Mutations in a minibinder against a periplasmic heavy metal sensor

The target is a periplasmic heavy metal sensor from Gammaproteobacteria.

Target sequence: MLYEKILIALASLSISSFAIANYEESFFSSEKLEKKISRMEHILDLNYDQKTNIKEIFDASTKEIKENFNELMIIKKKMMNLNPNNIDYDSEIKSLSLVLGKHISEQAIIHGSLRKLIFNELTEDQRELMNKRFDERDQRSIKRKLRKKVSNLNKNRDRKF

Starting binder sequence: SSEEAALIATIEMMIAHIEFQAAMQLDPDDEEERRDIDKAIDSLFEYAQEVIDNHPELSDEIMSLLRDLAESFN

In silico complex, binder last:
Amino acid sequence: MLYEKILIALASLSISSFAIANYEESFFSSEKLEKKISRMEHILDLNYDQKTNIKEIFDASTKEIKENFNELMIIKKKMMNLNPNNIDYDSEIKSLSLVLGKHISEQAIIHGSLRKLIFNELTEDQRELMNKRFDERDQRSIKRKLRKKVSNLNKNRDRKF
Amino acid sequence: SSEEAALIATIEMMIAHIEFQAAMQLDPDDEEERRDIDKAIDSLFEYAQEVIDNHPELSDEIMSLLRDLAESFN
């Protein structure tokens, strides 16, 4: 029992590193960005200047997202490595928590700014088409996947009792 | 605790990323876009499971965040 809990904890640390790495991959592939831009060009009938400007917007925003996420991971690592026996532990954790909160806020701002910058490059007709595509899309399969994942996570929680 | 706040903040950031990816989805039949969203969902839930295993006191808050994410889609 004790050895099993130690092994599970060690495996969880490995899974945590893998989950974070997979999250980073979802943002940072330039191949995926080029495919996204090509889909936008086809769907919205982007001209050459719009495509070029949107590519620059994505490139700049993706760089900011990556840099901000890396800073957040550095802060998280510092917090986890602080020695609880240090007399300054509570004040150091508080200070690092404020910086962590700053980076989370910056991430949300970058996401919102990216959406606005993309919309600003579009004509009114293109914005209307994009909004109509968003309004008409069927996201029920994403909802079903998330509900299944929530249910499985809840069952795993209960199983430990 | 401040460590617990960092763990919740990481989950909230992963949720925000999934919401952003889904918000920018123009073609729901595009397999590659969907696979990227699925990867992010899988990563979120793998991390959430680990956090709950190591910090059971956060379980209710994390489950609430994940339920809210699921219900934000139509």
């Amino acid at each position: 029992m004790l050895y099993e809990k130690i092994l599970i904890a060690l495996a969880s640390l490995s899974i945590s590193s893998f989950a974070i790495a997979n999250y980073e991959e979802s943002f940072f592939s330039s191949e995926k960005l080029e495919k996204k831009i090509s889909r936008m060009e086809h769907i919205l009938d982007l001209n050459y200047d719009q495509k070029t400007n949107i590519k620059e917007i994505f490139d700049a925003s993706t760089k900011e997202i990556k840099e901000n996420f890396n800073e957040l991971m550095i802060i998280k690592k510092k917090m986890m490595n602080l020695n609880p026996n240090n007399i300054d532990y509570d004040s150091e954790i508080k200070s690092l928590s404020l910086v962590l909160g700053k980076h989370i806020s910056e991430q949300a701002i970058i996401h919102g700014s990216l959406r606005k910058l993309i919309f600003n490059e579009l004509t009114e007709d293109q914005r209307e088409l994009m909004n109509k595509r968003f309004d008409e899309r069927d996201q029920r399969s994403i909802k079903r996947k998330l509900r299944k994942k929530v249910s499985n996570l809840n069952k795993n929680r209960d199983r430990k009792f | 605790s401040s460590e617990e706040a960092a763990l919740i903040a990481t989950i909230e950031m992963m949720i925000a990323h999934i919401e952003f990816q889904a918000a920018m989805q123009l073609d729901p039949d595009d397999e590659e876009e969907r696979r990227d969203i699925d990867k992010a969902i899988d990563s979120l839930f793998e991390y959430a499971q680990e956090v709950i295993d190591n910090h059971p006191e956060l379980s209710d808050e994390i489950m609430s965040l994940l339920r809210d994410l699921a219900e934000s889609f139509n």

All structures and effects on binding described here are computed predictions, not laboratory measurements.

Round 1. The binder receives E46W and E50I in helix 2 and F73K in its C-terminal loop. Glu46 grazes target Phe18 and Ala19, Glu50 hydrogen-bonds to the backbone of target Ser16, and Phe73 lies against target Gln139, Ile142, Lys143 and Leu146. The set is predicted to be deleterious. Trp46 and Ile50 reach target Ile15, but Lys73 holds no stable contact and the binder shifts. A lysine may be poorly suited to a partly hydrophobic site beside another lysine.

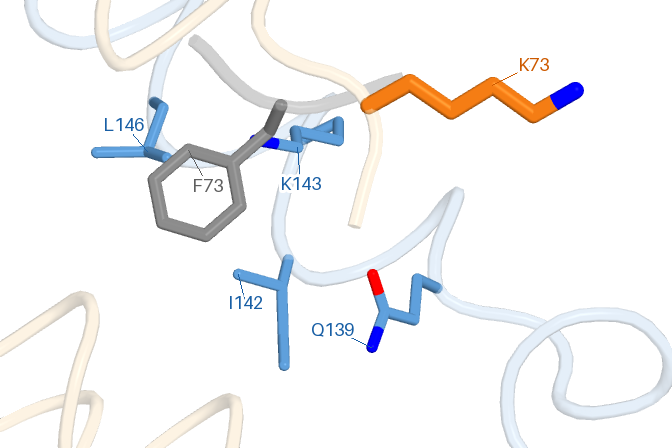
F73K beside target Gln139, Ile142, Lys143 and Leu146, with the old side chain gray, the new one orange and target residues blue. In every panel, a dashed line is a polar contact in that particular model; a bond that most other predictions lack is treated as absent in the text.

Round 2. F45M replaces a helix 2 ring that covers target Leu146, Lys149, Val150 and Leu153, while F73M replaces the ring beside target Ile142 and Lys143. The pair is predicted to be beneficial and becomes the baseline. Met45 touches only Lys149, whereas Met73 keeps all the contacts of Phe73. Flexible, nonpolar methionine may fit the terminal site well, though neither mutation is tested alone.

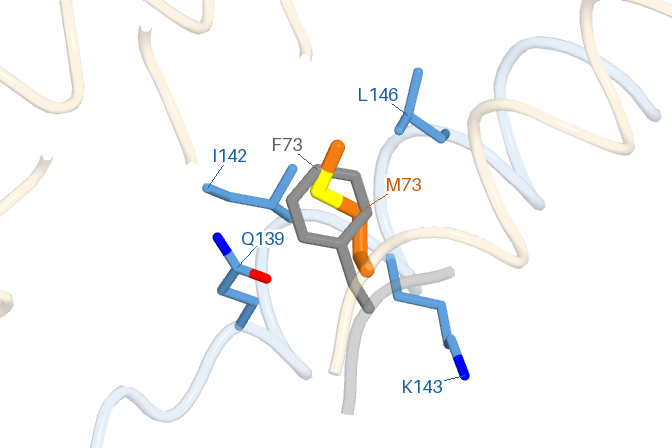
F73M with target Gln139, Ile142, Lys143 and Leu146.

Round 3. M13I in helix 1 accompanies A40S and M45F in helix 2. Met13 contacts target Asn68, Phe69, Leu72 and Gln107, Ala40 skims target Tyr23 and Ser26, and Met45 touches target Lys149. The predicted effect is strongly deleterious. Phe45 recovers its earlier contacts and Ser40 adds little, while Ile13 retains only target Phe69. The shorter, branched isoleucine probably lacks methionine's reach.

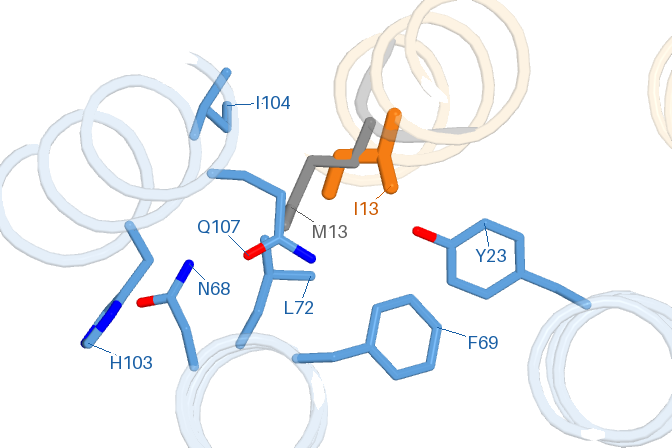
M13I among target residues including Asn68, Phe69, Leu72 and Gln107.

Round 4. Q21M, M24F and Q25E alter the end of helix 1 and the following loop. Gln21 has no stable partner, Met24 lightly touches target residues including Met130 and Phe134, and the Gln25 backbone hydrogen-bonds to target Arg137. Together they are predicted to be strongly deleterious. Met21 only brushes target Ser26, Glu25 keeps the backbone bond, and Phe24 meets target Arg115, Ile118 and Met130. The binder shifts and loses contacts at the start of helix 1, perhaps to accommodate the ring.

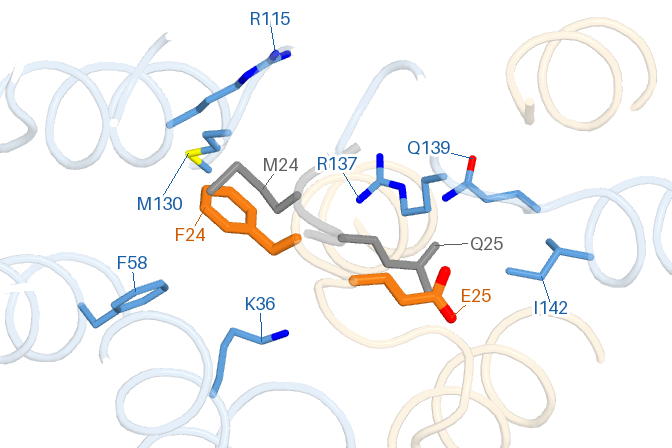
M24F and Q25E near target Lys36, Arg115, Met130 and Arg137.

Round 5. A23D and M24F in helix 1 are combined with M45F. The Ala23 backbone hydrogen-bonds to target Arg137, Met24 sits loosely near target Met130, and Met45 touches target Lys149. This combination is predicted to be deleterious. Asp23 forms a salt bridge with Arg137, Phe24 contacts target Phe58, Arg115 and Met130, and Phe45 regains its wider footprint. These gains do not explain the result, although both designs containing Phe24 fare poorly.

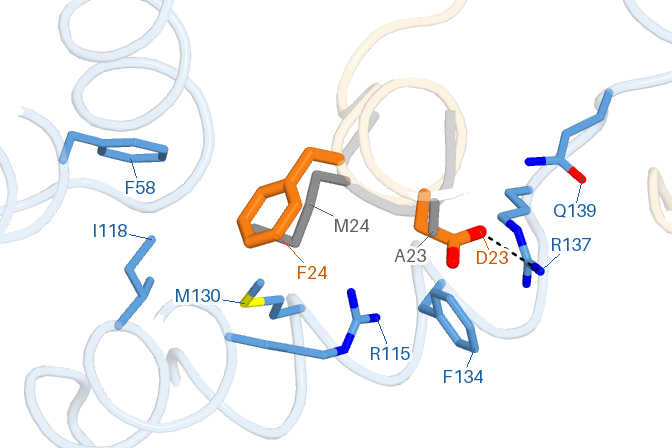
M24F and A23D near target Phe58, Arg115, Met130, Phe134 and Arg137.

Round 6. F20I changes a helix 1 residue resting on target His111 and Leu114, and Q25E changes the loop residue bonded to target Arg137. The prediction is strongly deleterious, with no reliable placement of the binder. Since Glu25 still allowed a placement in round 4, loss of the Phe20 ring is the likelier cause.

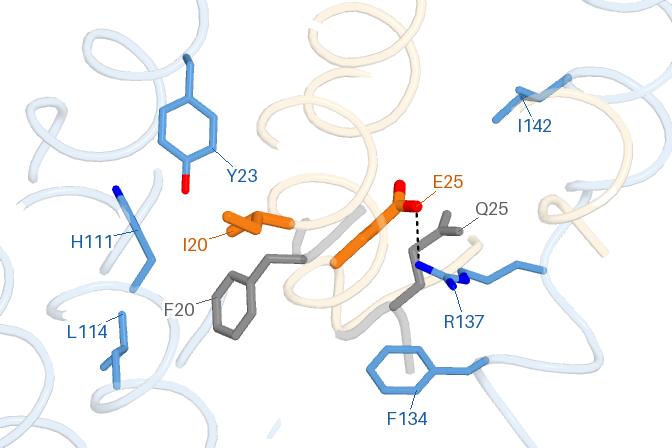
F20I and Q25E with target His111, Leu114 and Arg137.

Round 7. D38S and M45F in helix 2 join R67E in helix 3. Asp38 lies against target Lys145, Met45 touches target Lys149, and Arg67 grazes target Val150 and Asn154. The three are predicted to be beneficial and enter the baseline. Ser38 hydrogen-bonds to Lys145, Phe45 again spans target Leu146, Lys149, Val150 and Leu153, and Glu67 contacts Val150. Replacing a positive charge with a negative one plausibly suits this basic target helix, but the contributions cannot be separated.

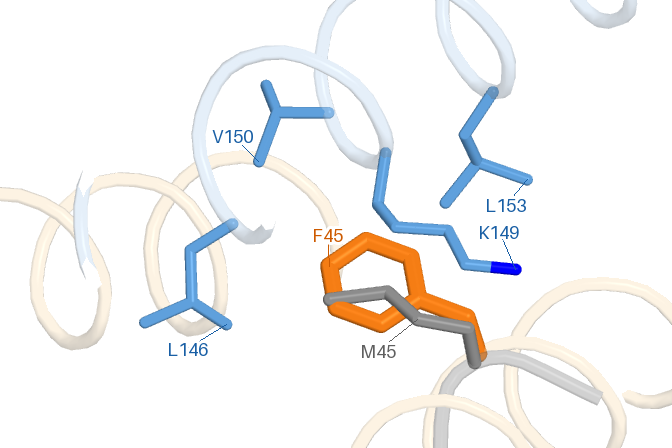
M45F with target Leu146, Lys149, Val150 and Leu153.

Round 8. The mutations are A16N in helix 1 and L69F in helix 3. Ala16 has only slight contact with target Gln107 and His111, and Leu69 rests on target Leu146. Predicted to be beneficial, both are carried into the baseline. Asn16 hydrogen-bonds to Gln107, Phe69 stays on Leu146, and binder Met13 gains target His103. The amide supplies a polar partner that alanine cannot, which may account for part of the gain.

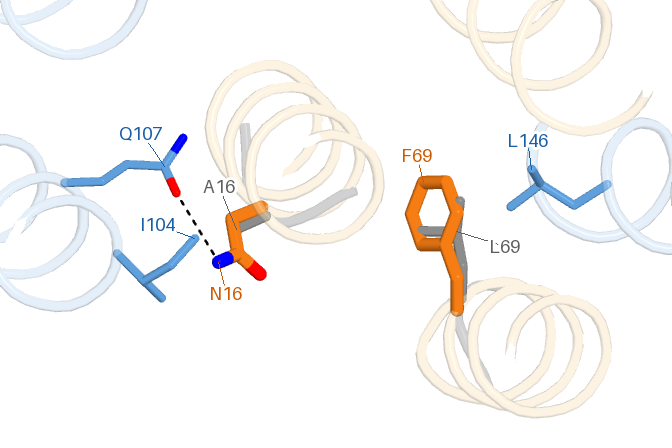
A16N and L69F with target Ile104, Gln107 and Leu146.

Round 9. F45Y alters the helix 2 ring spanning target Leu146 to Leu153, and A70P alters a helix 3 residue touching Leu146. The pair is predicted to be strongly deleterious. Tyr45 keeps the same partners and Pro70 adds target Arg147, but binder Glu71 loses its salt bridge to target Lys143. Proline may distort the helix, and the tyrosine hydroxyl may be unwelcome on this largely nonpolar patch.

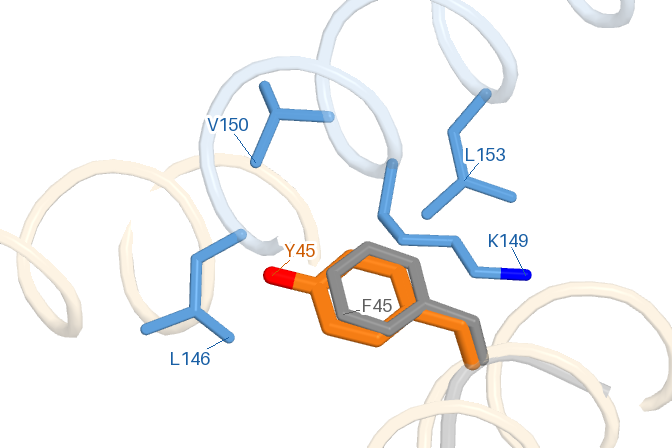
F45Y with target Leu146, Lys149, Val150 and Leu153.

Round 10. M14L, Q49M and E71Q place one mutation in each helix. Met14 contacts target Tyr23, Gln49 touches target Leu153 and hydrogen-bonds to Asn156, and Glu71 forms salt bridges with target Lys143 and Arg147. A strongly deleterious effect is predicted. Leu14 packs against target Ile20 and Tyr23 but loses a backbone hydrogen bond to the latter, Met49 keeps only Leu153, and Gln71 has no lasting partner. The loss of polar interactions at all three sites is a likely cause.

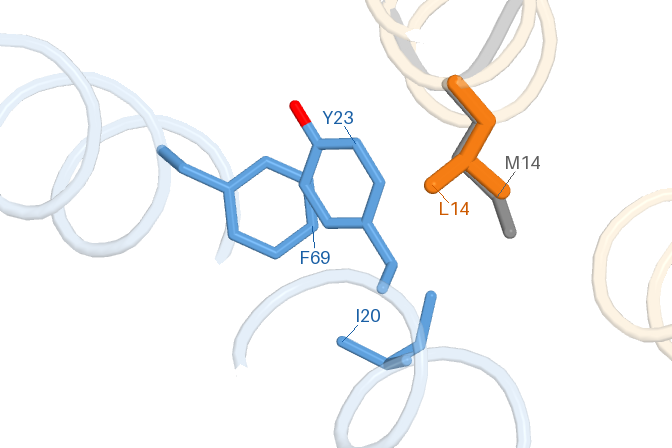
M14L with target Ile20, Tyr23 and Phe69.

Round 11. H17N in helix 1 and Y47F in helix 2 accompany M73F. His17 touches target Phe27 and Ile65 and hydrogen-bonds to His111. Tyr47 touches target Ser16 and Ile20 and hydrogen-bonds to Lys76, while Met73 lies along target Gln139, Ile142 and Lys143. The set is predicted to be strongly deleterious. Asn17 contacts target Tyr23 and His111 without the hydrogen bond, Phe47 barely reaches Ser16, and the binder shifts. Phe73 gains contacts, so the two lost hydrogen bonds are the more evident suspects.

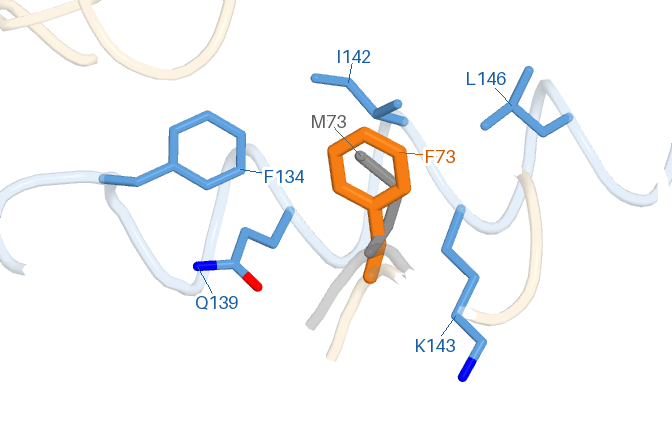
M73F with target Phe134, Gln139, Ile142, Lys143 and Leu146, the old binder being overlaid on the new pose.

Round 12. D27A in the first loop is paired with F45L and F69M. Asp27 forms a salt bridge with target Arg39 and touches Ile43, while binder Phe45 and Phe69 both rest on target Leu146. The changes are predicted to be deleterious. Ala27 loses the bridge, Leu45 no longer reaches target Val150 or Leu153, and Met69 retains Leu146. The missing charge and reduced hydrophobic coverage could both contribute.

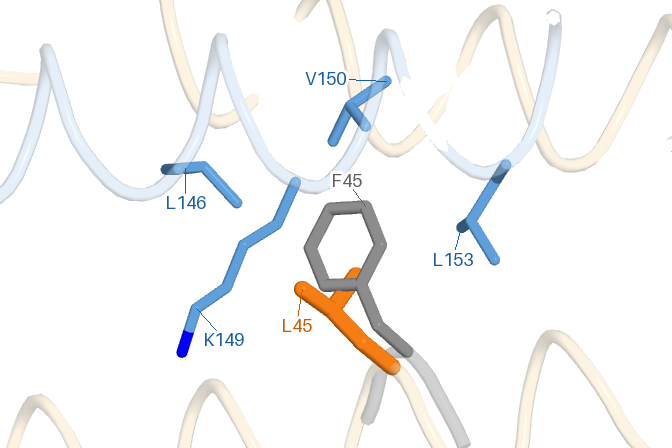
F45L with target Leu146, Lys149, Val150 and Leu153.

Round 13. D27N and E32Y replace acids in the first loop and helix 2 that pair with target Arg39 and Lys35, respectively. The predicted outcome is strongly deleterious. Asn27 keeps only target Ile43, and Tyr32 merely brushes Arg39. Both salt bridges disappear, suggesting that this basic surface favors negative charge.

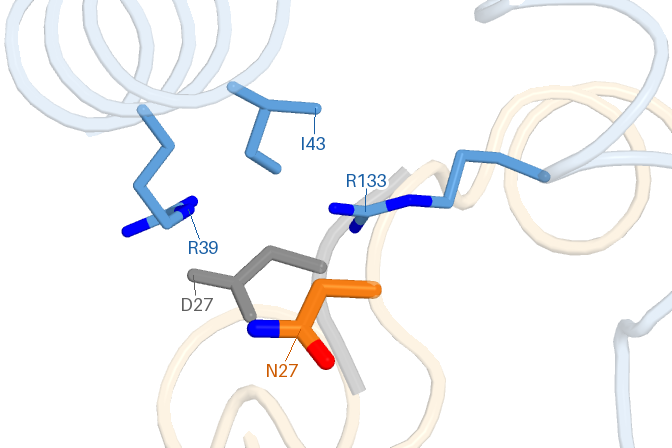
D27N with target Arg39, Ile43 and Arg133.

Round 14. S43T and E50F both fall in helix 2, where Ser43 contacts target Asn22 and Tyr23 and Glu50 contacts target Ile15. They are predicted to be strongly deleterious. Thr43 touches target Ala19 instead, Phe50 stays on Ile15, and the binder shifts, shedding helix 1 contacts. Extra bulk may be hard to fit here, and Ile50 also came with a shift in round 1.

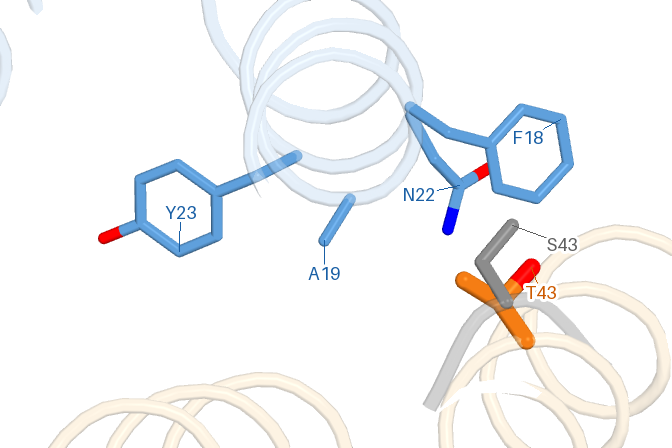
S43T with target Phe18, Ala19, Asn22 and Tyr23.

Round 15. E3D and F20D in helix 1 join E67L in helix 3. Glu3 touches target Met80, Phe20 rests on target His111 and Leu114, and Glu67 touches target Val150. This set is predicted to be strongly deleterious. Asp3 and Leu67 retain only faint contacts, and Asp20 hydrogen-bonds to His111 but loses Leu114. A small charged group probably cannot replace the ring's hydrophobic packing.

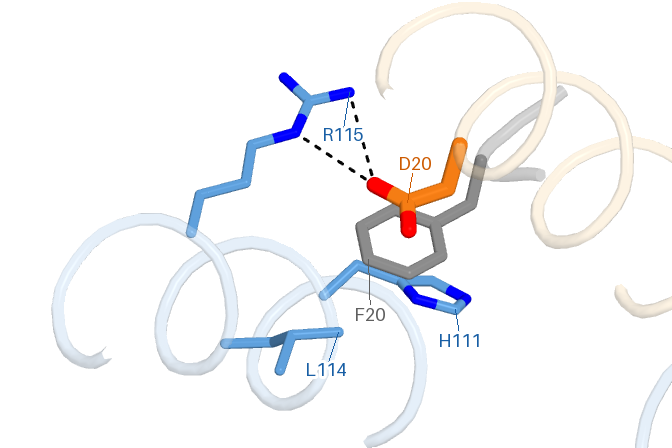
F20D with target His111, Leu114 and Arg115.

Round 16. F20I and E71P replace the ring on target His111 and Leu114 and the helix 3 acid paired with target Lys143 and Arg147. The effect is predicted to be strongly deleterious, and the model cannot place the binder with confidence. Both Ile20 designs behave this way, pointing to a need for the ring, although proline also removes a charge and may disturb helix 3.

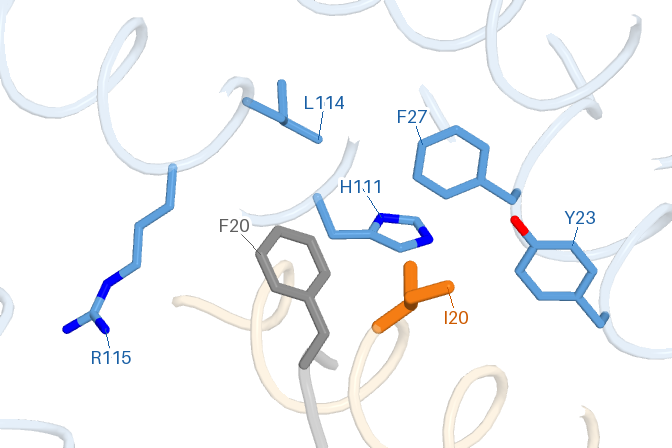
F20I with target residues including His111, Leu114 and Arg115.

Round 17. S38W and F45W in helix 2 are combined with F69V in helix 3. Ser38 hydrogen-bonds to target Lys145, and binder Phe45 and Phe69 share target Leu146. The prediction for the three is strongly deleterious. Trp38 contacts target Ser141 and Lys145 without that bond, Trp45 keeps its partners and hydrogen-bonds to the target Lys149 backbone, and Val69 stays on Leu146. Binder Ser59 and Met63 lose contacts with target Arg157, perhaps because the larger rings displace the target helix.

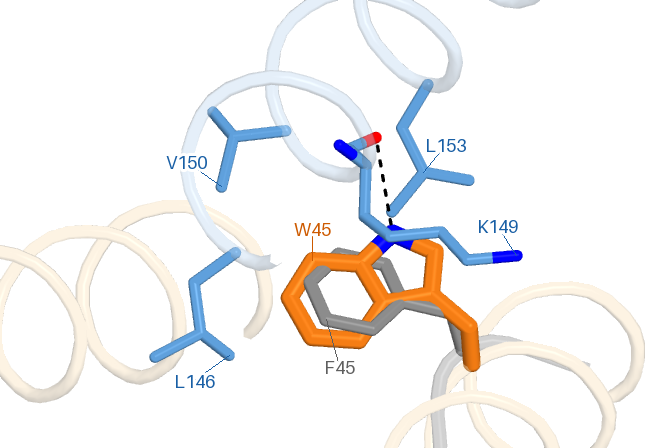
F45W with target Leu146, Lys149, Val150 and Leu153.

Round 18. A40S and N54R change helix 2 residues that touch target Tyr23 and Ile15, respectively. The pair is predicted to be deleterious. Both contacts are lost, with Ser40 only skimming target Ser26 and Arg54 only skimming target Ser12. More polar side chains may suit these hydrophobic neighbors less well.

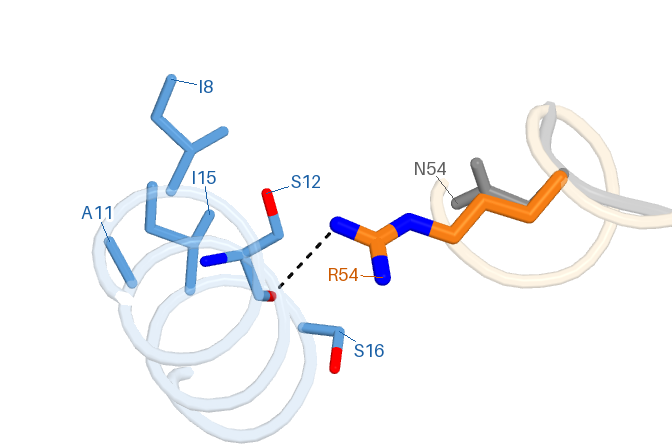
N54R with target residues including Ser12, Ile15 and Ser16.

The best design is the round 8 baseline, which differs from the start by A16N, D38S, R67E, L69F and F73M. It is predicted to bind far better than the starting design, with a confidently modelled interface.

Final binder sequence: SSEEAALIATIEMMINHIEFQAAMQLDPDDEEERRDISKAIDSLFEYAQEVIDNHPELSDEIMSLLEDFAESMN

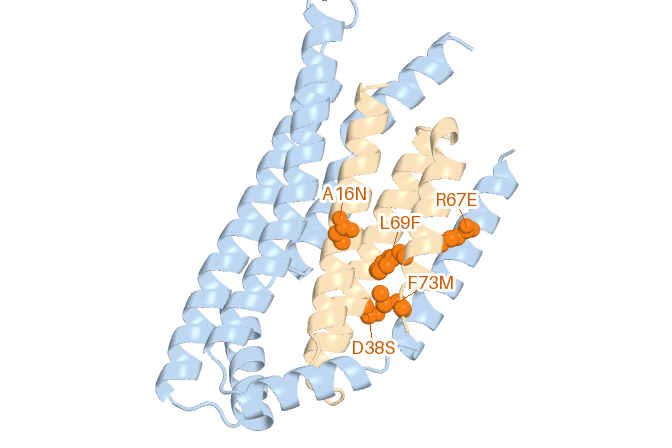
The final complex, with the target pale blue, the binder pale orange and side chains that differ from the start shown as orange spheres.

Mutations were always made in groups, so preferences at single positions remain inferences. In binder helix 1, the predictions favor an aromatic ring at position 20 against target His111 and Leu114, and a long, flexible Met13 reaching target Phe69, Leu72 and Gln107. Along the target's C-terminal segment they favor nonpolar side chains, with binder Phe45 and Phe69 on Leu146 and Met73 beside Ile142.

Around this packing, the predictions favor hydrogen bonds from binder Asn16, His17, Ser38, Tyr47 and Gln49 to target Gln107, His111, Lys145, Lys76 and Asn156, respectively. They also favor acids at binder positions 27, 32 and 71, facing target Arg39, Lys35 and the Lys143/Arg147 pair. They disfavor removing those charges, replacing Phe20, placing proline in helix 3 or lysine at position 73, and adding bulk at positions 24, 38, 43 or 50, even where the larger residue makes new contacts.